# Shaping a minibinder against a bacterial bifunctional nuclease

A site that mixes hydrocarbon with charge poses a chemical problem: a binder must cover the nonpolar patches without stranding the neighbouring charged groups away from water. The site studied here, on a bifunctional nuclease family protein from a Deltaproteobacteria bacterium, presented such a mixture across its helices, strands and loops. All structures and effects on binding described below came from computation, not from laboratory measurement.

Target sequence: MMKRLELVRVRLCQRCGRGRAELRCEDGRALTVPLDPARARELSDARPVDDVRPFADLALAELGAAGLVASEVVLDVAHGHLRALVSLVRGGEPEVVACTAQEGVGLAVRGALRLYATDEALAHAAPRPDEHEGPSGPGGSETLH

Starting minibinder, 83 residues: MRLADATTREGQRAYLEEMRRLAERSPREFQREAREDLRELRERRGPLASIRALFAYAAFVGGPVYDHPDQSLDEALDLLARA

Modelled complex:
């Protein structure tokens, strides 16, 4: 059974550069996707750096150039790691392409695609209890360590 | 070497490592080169090939997200092999 996800916030630790996307399932469960610093910035900051495009925008542009329409993204587990499956349509025929979880989240957020997770993904990527959370308000980007 | 000509695993690895170095040096130049390479791949091998290669860039050139960087390279190479 797949469950709908929403992005709650993106955190980026300025000291170590690690980031994460904090997602919430429709049933209240939380799910965390690790992010590279560049991806975390792209998801939390709308301002471009010079003319370097967010990677998700390049992906959306390439989909358009290729005649493909993305409809949804599903996070699942493969080979012990979280990944994303992107559903595409080409001329009415369905296709599925795998990508990293962070790129799938980015594509869903910037492309306004429905984002889902399997129960296995929700179990695999649940927030760990020993992670320190800096003081933060809801809905904002916050420094992480 | 051009992406559309990199058909062996060794060639694809060399290509991705070169693109990672380019991305570290100049993200703008990397994106310019990547767009041209993807366009050529789309024209020569079709649209799914270019999308898979794009996600291979993301898996490797964007740096490892997990503690297993060799798995990130293997994932990128698997994506390119299907392109």
């Amino acid at each position: 059974m797949m469950k709908r996800l929403e992005l709650v916030r993106v955190r980026l630790c300025q000291r170590c550069g690690r980031g994460r996307a904090e997602l919430r399932c429709e049933d209240g469960r939380a799910l965390t996707v690790p992010l590279d610093p560049a991806r975390a910035r792209e998801l939390s900051d709308a301002r471009p750096v010079d003319d370097v495009r967010p990677f998700a925008d390049l992906a959306l542009a390439e989909l358009g150039a290729a005649g493909l329409v993305a409809s949804e993204v599903v996070l699942d587990v493969a080979h012990g790691h979280l990944r994303a499956l992107v559903s595409l349509v080409r001329g009415g025929e369905p296709e599925v392409v795998a990508c990293t979880a962070q790129e799938g989240v980015g594509l869903a957020v910037r492309g306004a695609l429905r984002l889902y997770a399997t129960d296995e993904a929700l179990a695999h990527a649940a927030p760990r209890p020993d992670e320190h959370e800096g003081p933060s308000g809801p809905g904002g980007s916050e420094t992480l360590h | 070497m051009r992406l559309a000509d990199a058909t062996t695993r060794e060639g694809q690895r060399a290509y991705l490592e070169e693109m990672r170095r380019l991305a570290e040096r100049s993200p703008r130049e990397f994106q310019r080169e990547a767009r041209e390479d993807l366009r050529e791949l789309r024209e020569r091998r079709g649209p799914l090939a270019s999308i898979r290669a794009l996600f291979a860039y993301a898996a490797f050139v964007g740096g490892p997200v997990y503690d297993h960087p060799d798995q990130s390279l293997d994932e990128a190479l698997d994506l390119l092999a299907r392109a």

Each trial made one mutation in the baseline, meaning the best design up to that point.

## The helical face, the strands and their edge

Trial 1 introduced L38A in binder helix 2, where the leucine only grazed target E62. The variant was predicted to outperform the baseline and replaced it. The alanine sat against E62, as binder L54 now did, and the backbone of binder V65 gained a hydrogen bond to target D36. The smaller side chain probably let the helices settle around the glutamate.

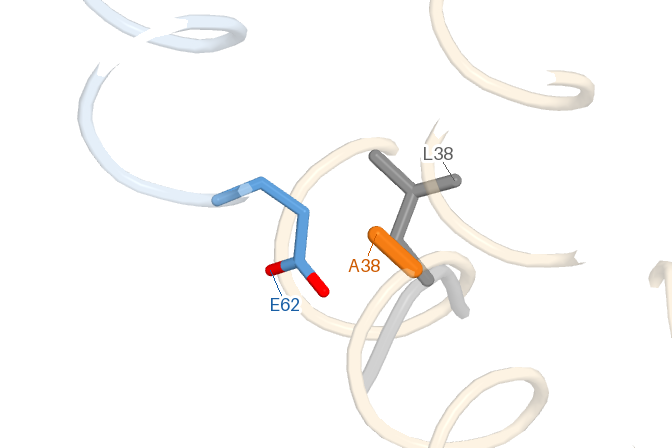
L38A beside target E62, with the old side chain in gray, the new one in orange and target residues in blue. In every panel, a dashed line is a polar contact in that particular model; the text goes by what most predictions agree on, which may be fewer bonds.

Trial 2, R42S, replaced a helix 2 arginine that formed a salt bridge with target E62 and lay across target A65 and A66. The modelled complex bound far less tightly than the baseline. Serine made no lasting contact, and binder A38 and S50 also lost E62, suggesting that the arginine's reach organized this patch.

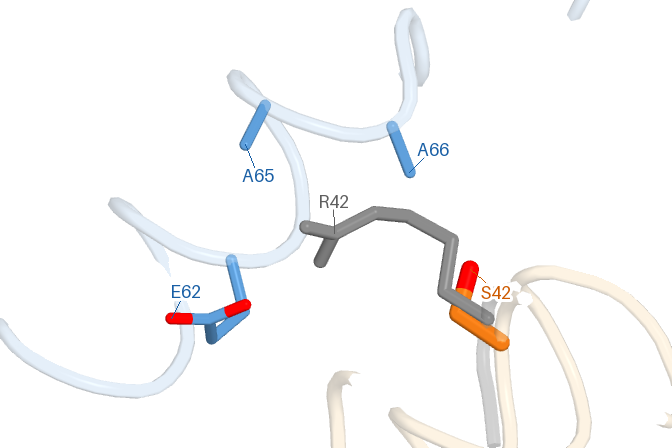
R42S with target E62, A65 and A66.

Trial 3, F55Y, altered a helix 3 phenylalanine nestled among target V86, V97, C99 and L107. On its own, the mutation appeared in the prediction to disfavor binding strongly. Tyrosine kept V97 and C99 but lost V86 and L107, probably because the nonpolar pocket could not accommodate a hydroxyl.

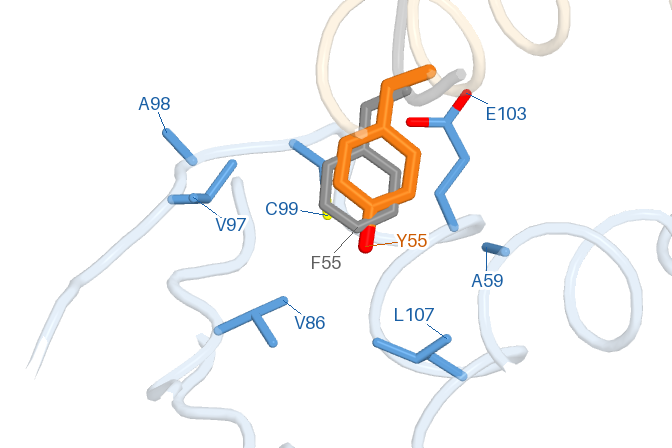
F55Y among target V86, V97, C99 and L107.

Trial 4, Q71N, shortened a helix 4 glutamine that touched and hydrogen-bonded to target H81. Its computed effect on binding was essentially nil. Asparagine made no stable contact, so this peripheral bond seemed dispensable.

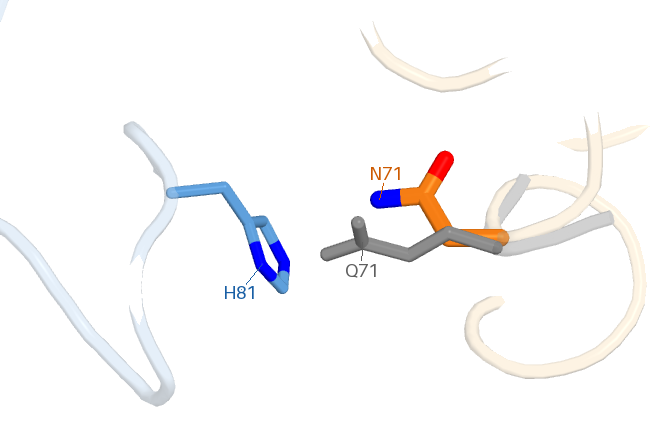
Q71N near target H81.

Trial 5, R42K, returned to the arginine spanning target E62, A65 and A66. The variant was predicted to underperform the baseline by a wide margin. Lysine kept the salt bridge but not the contact with the alanines, and binder F55 lost target V86. Charge alone was apparently insufficient without arginine's broad, flat guanidinium group.

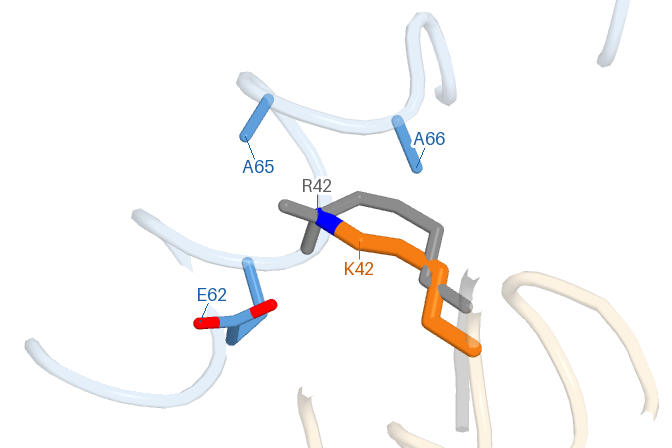
R42K with target E62, A65 and A66.

Trial 6, L48Q, changed a helix 3 leucine resting on target L68 and E95. The complex was expected to bind much less tightly than the baseline. Glutamine hydrogen-bonded to E95 but gave up the packing, and binder P47 lost target R90. A neutral hydrogen bond seemed poor compensation for hydrocarbon contact.

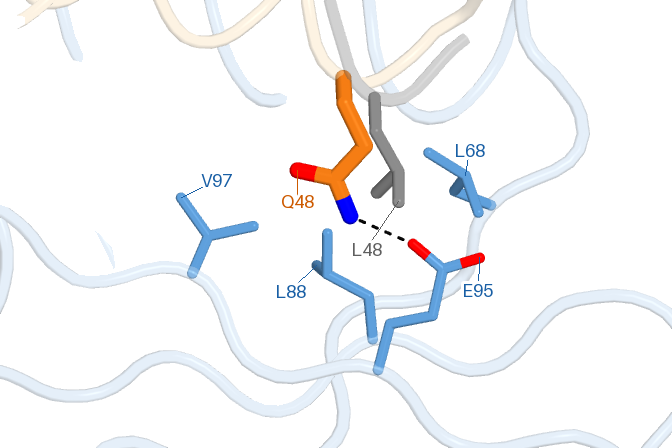
L48Q with target L68, L88, E95 and V97.

## Small residues along helix 3

Trial 7, A58G, removed a binder methyl group that pressed against target F55 and E103. Taken alone, it appeared to favor binding in the model, and it was carried forward. Glycine only brushed target F55, Q102 and E103. The contacts did not explain the gain, although the missing methyl may have allowed the backbone a closer approach.

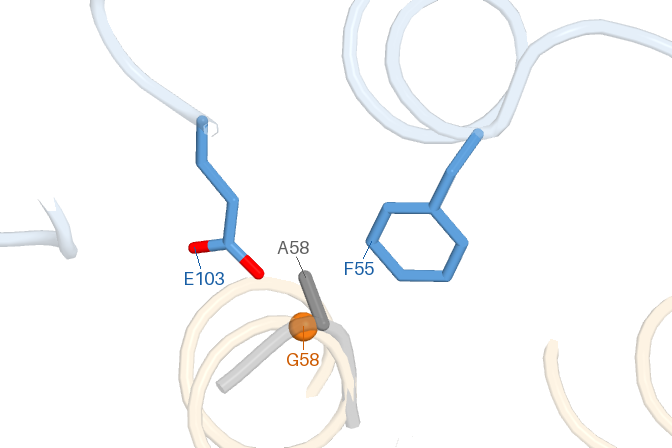
A58G beside target F55 and E103.

Trial 8, S50G, removed a binder serine that touched and hydrogen-bonded to target E62. It improved predicted binding and joined the baseline. Glycine hardly met E62, but binder R42 now packed against that glutamate. Binder I51 gained target A59, while both it and binder P47 left target L68. Room for the arginine was perhaps worth more than the serine's hydrogen bond.

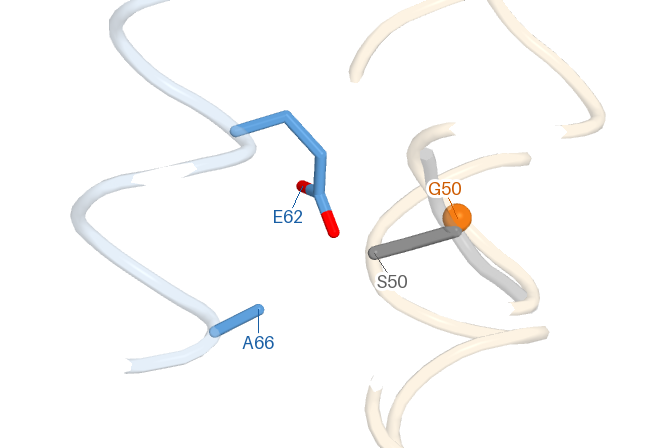
S50G near target E62 and A66.

Trial 9, G62V, enlarged a binder glycine in faint contact with target D36, R39 and Q102. The variant matched the baseline in the prediction and was not retained. Valine lay against target R39 and F55, and its backbone hydrogen-bonded to R39, while binder L54 lost target L58. The gains and the loss may have cancelled.

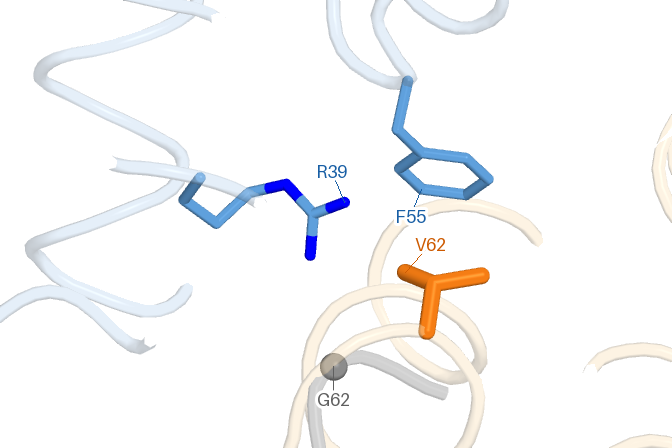
G62V with target R39 and F55, the old binder superimposed on the new pose.

## The binder loop and the rim

Trial 10, P64A, replaced a binder loop proline with no persistent target contact. The modelled complex bound about as tightly as the baseline, which was kept. The alanine backbone formed a hydrogen bond with target D36, but a bond at this exposed edge was probably worth little.

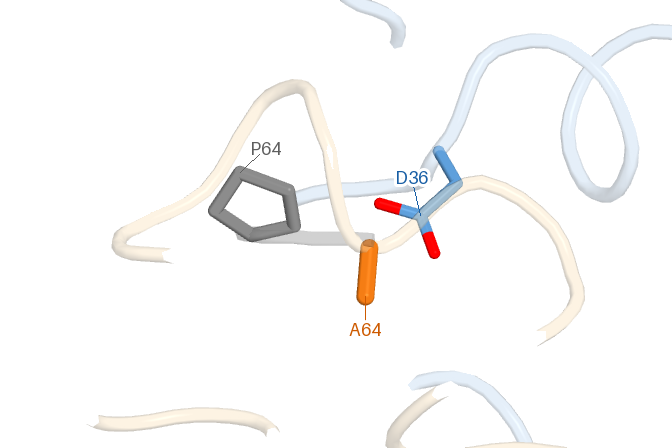
P64A beside target D36.

Trial 11, R28N, replaced a helix 2 arginine that hydrogen-bonded to the backbone of target D50 and paired with target D51. By itself it appeared neutral for predicted binding. Asparagine merely skimmed target D50, D51 and V52, suggesting that the arginine's bonds had offered little advantage over solvation by water.

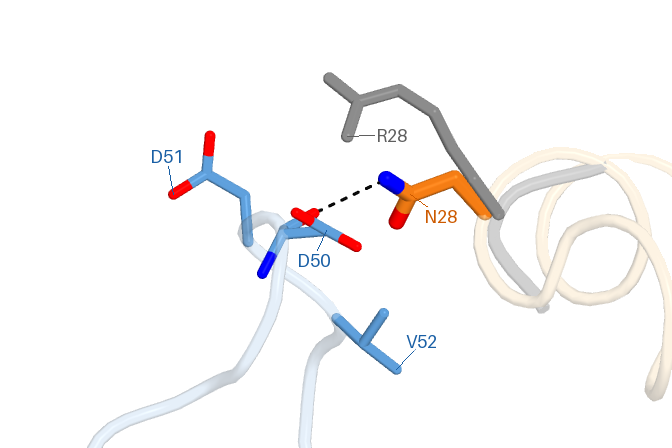
R28N with target D50, D51 and V52.

Trial 12, Y66L, changed a binder loop tyrosine that had no regular target contact in this baseline. It did essentially nothing to computed binding. Leucine was equally unengaged, consistent with a position outside the working interface.

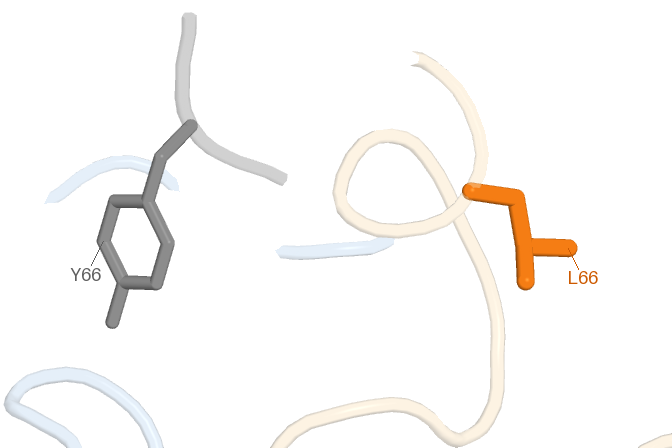
Y66L, with the old binder superimposed on the new pose and no target residue near enough to draw.

## The charged side chains and the nonpolar groove

Trial 13, R42G, removed the binder side chain that now both paired with and packed against target E62, besides covering target A65 and A66. The variant was predicted to underperform the baseline. Glycine held no contact, although binder R39 took up a salt bridge with E62. That substitute may explain why the penalty was milder than with serine or lysine, though the baseline also differed.

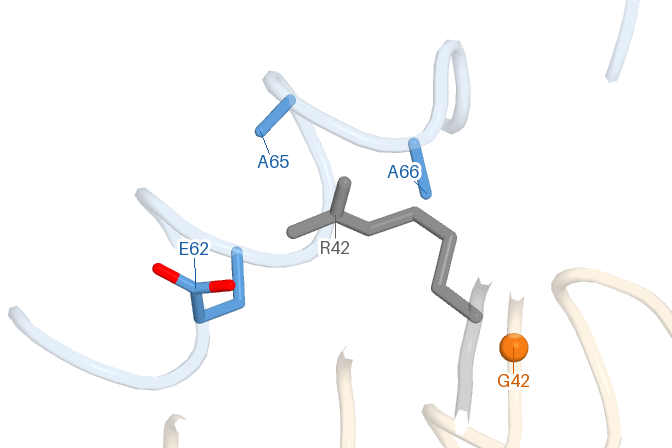
R42G with target E62, A65 and A66.

Trial 14, L48K, revisited the binder leucine on target L68 and E95. The complex was expected to bind about as tightly as the baseline, and the leucine stayed. Lysine left L68 but packed against target E95 and V97 and formed a salt bridge with E95. Unlike glutamine, it supplied a long hydrocarbon stem and a complementary charge, which plausibly made up for the leucine.

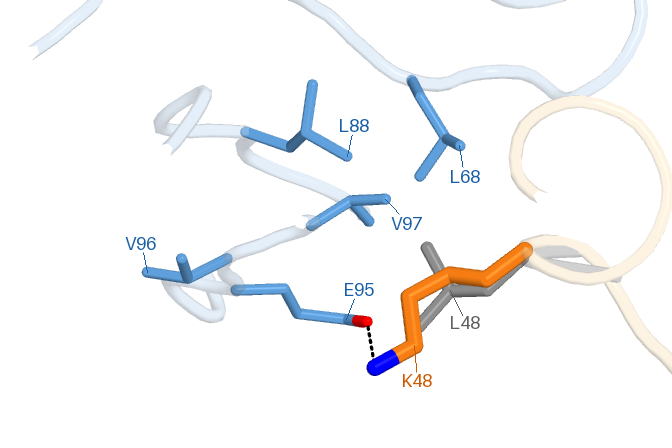
L48K with target L68, E95 and V97.

Trial 15, I51Y, enlarged a helix 3 isoleucine seated on target A59 and L63. In isolation, it appeared to disfavor modelled binding heavily. Tyrosine kept those contacts and reached target L88 and V97, but the backbone of binder G58 lost a hydrogen bond to target E103. Despite the added contacts, the bulky ring may have displaced the helix or buried an unsatisfied hydroxyl.

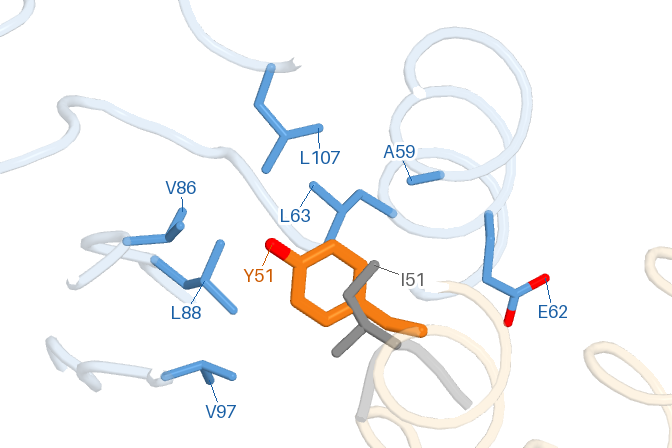
I51Y among target A59, L63, L88 and V97.

Trial 16, G50D, added a carboxylate where the binder glycine scarcely touched target E62. It sharply reduced predicted binding. Aspartate lay close to the like-charged E62, which lost its contacts with binder A38 and R42 and paired with binder R39 instead. Repulsion and crowding probably broke up the arrangement that glycine had permitted.

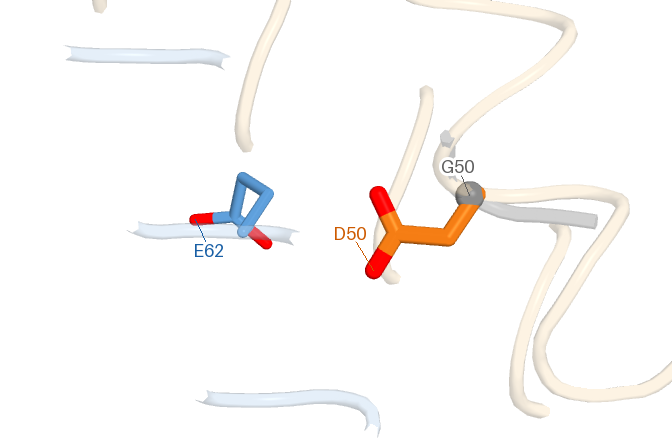
G50D beside target E62.

Trial 17, R35E, reversed the charge of a helix 2 arginine that lightly touched target L58. The variant was predicted to match the baseline and was not adopted. Glutamate formed a salt bridge with target R53 and rested on L58, while binder L54 lost that leucine. The exchange apparently brought no net gain.

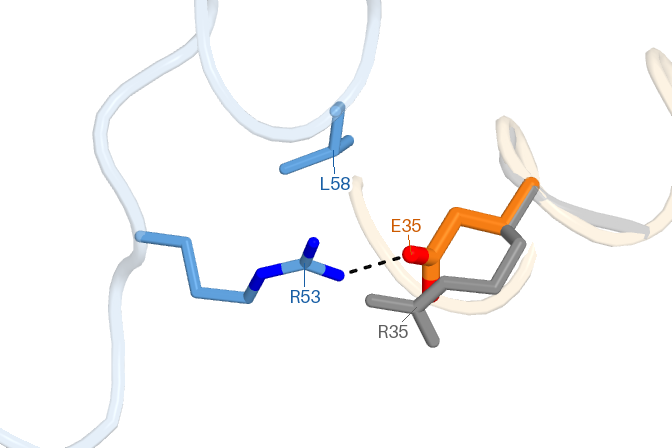
R35E with target R53 and L58.

## What the target wants from a binder

The best design carried L38A/S50G/A58G. Its predicted binding was far better than that of the starting design, and its interface was modelled with confidence.

Final sequence: MRLADATTREGQRAYLEEMRRLAERSPREFQREAREDARELRERRGPLAGIRALFAYGAFVGGPVYDHPDQSLDEALDLLARA

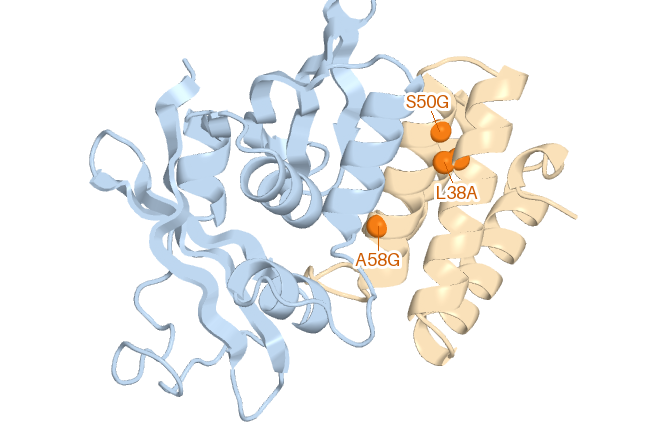
The final complex, with the target in pale blue, the binder in pale orange and the side chains that differ from the start as orange spheres.

The predictions favored an interface built on two regions. In the first, target E62, A65 and A66 were best served by arginine at binder position 42, which supplied both charge and packing, flanked by alanine at 38 and glycine at 50. In the second, the target's nonpolar groove preferred phenylalanine at binder position 55, against V86, V97 and C99, and isoleucine at 51, against A59 and L63. Binder position 48 needed a side chain able to pack beside target E95, either leucine or lysine. Glycine was favored at binder position 58, where its backbone and that of binder A59 hydrogen-bonded to target E103.

The predictions argued against replacing binder R42, or placing tyrosine at 51 or 55, glutamine at 48, or an acid at 50 next to target E62. Binder positions 28, 35, 62, 64, 66 and 71 tolerated the mutations tried, and new polar bonds at the rim brought no predicted benefit. Overall, the models favored keeping the anchoring side chains and trimming their neighbours.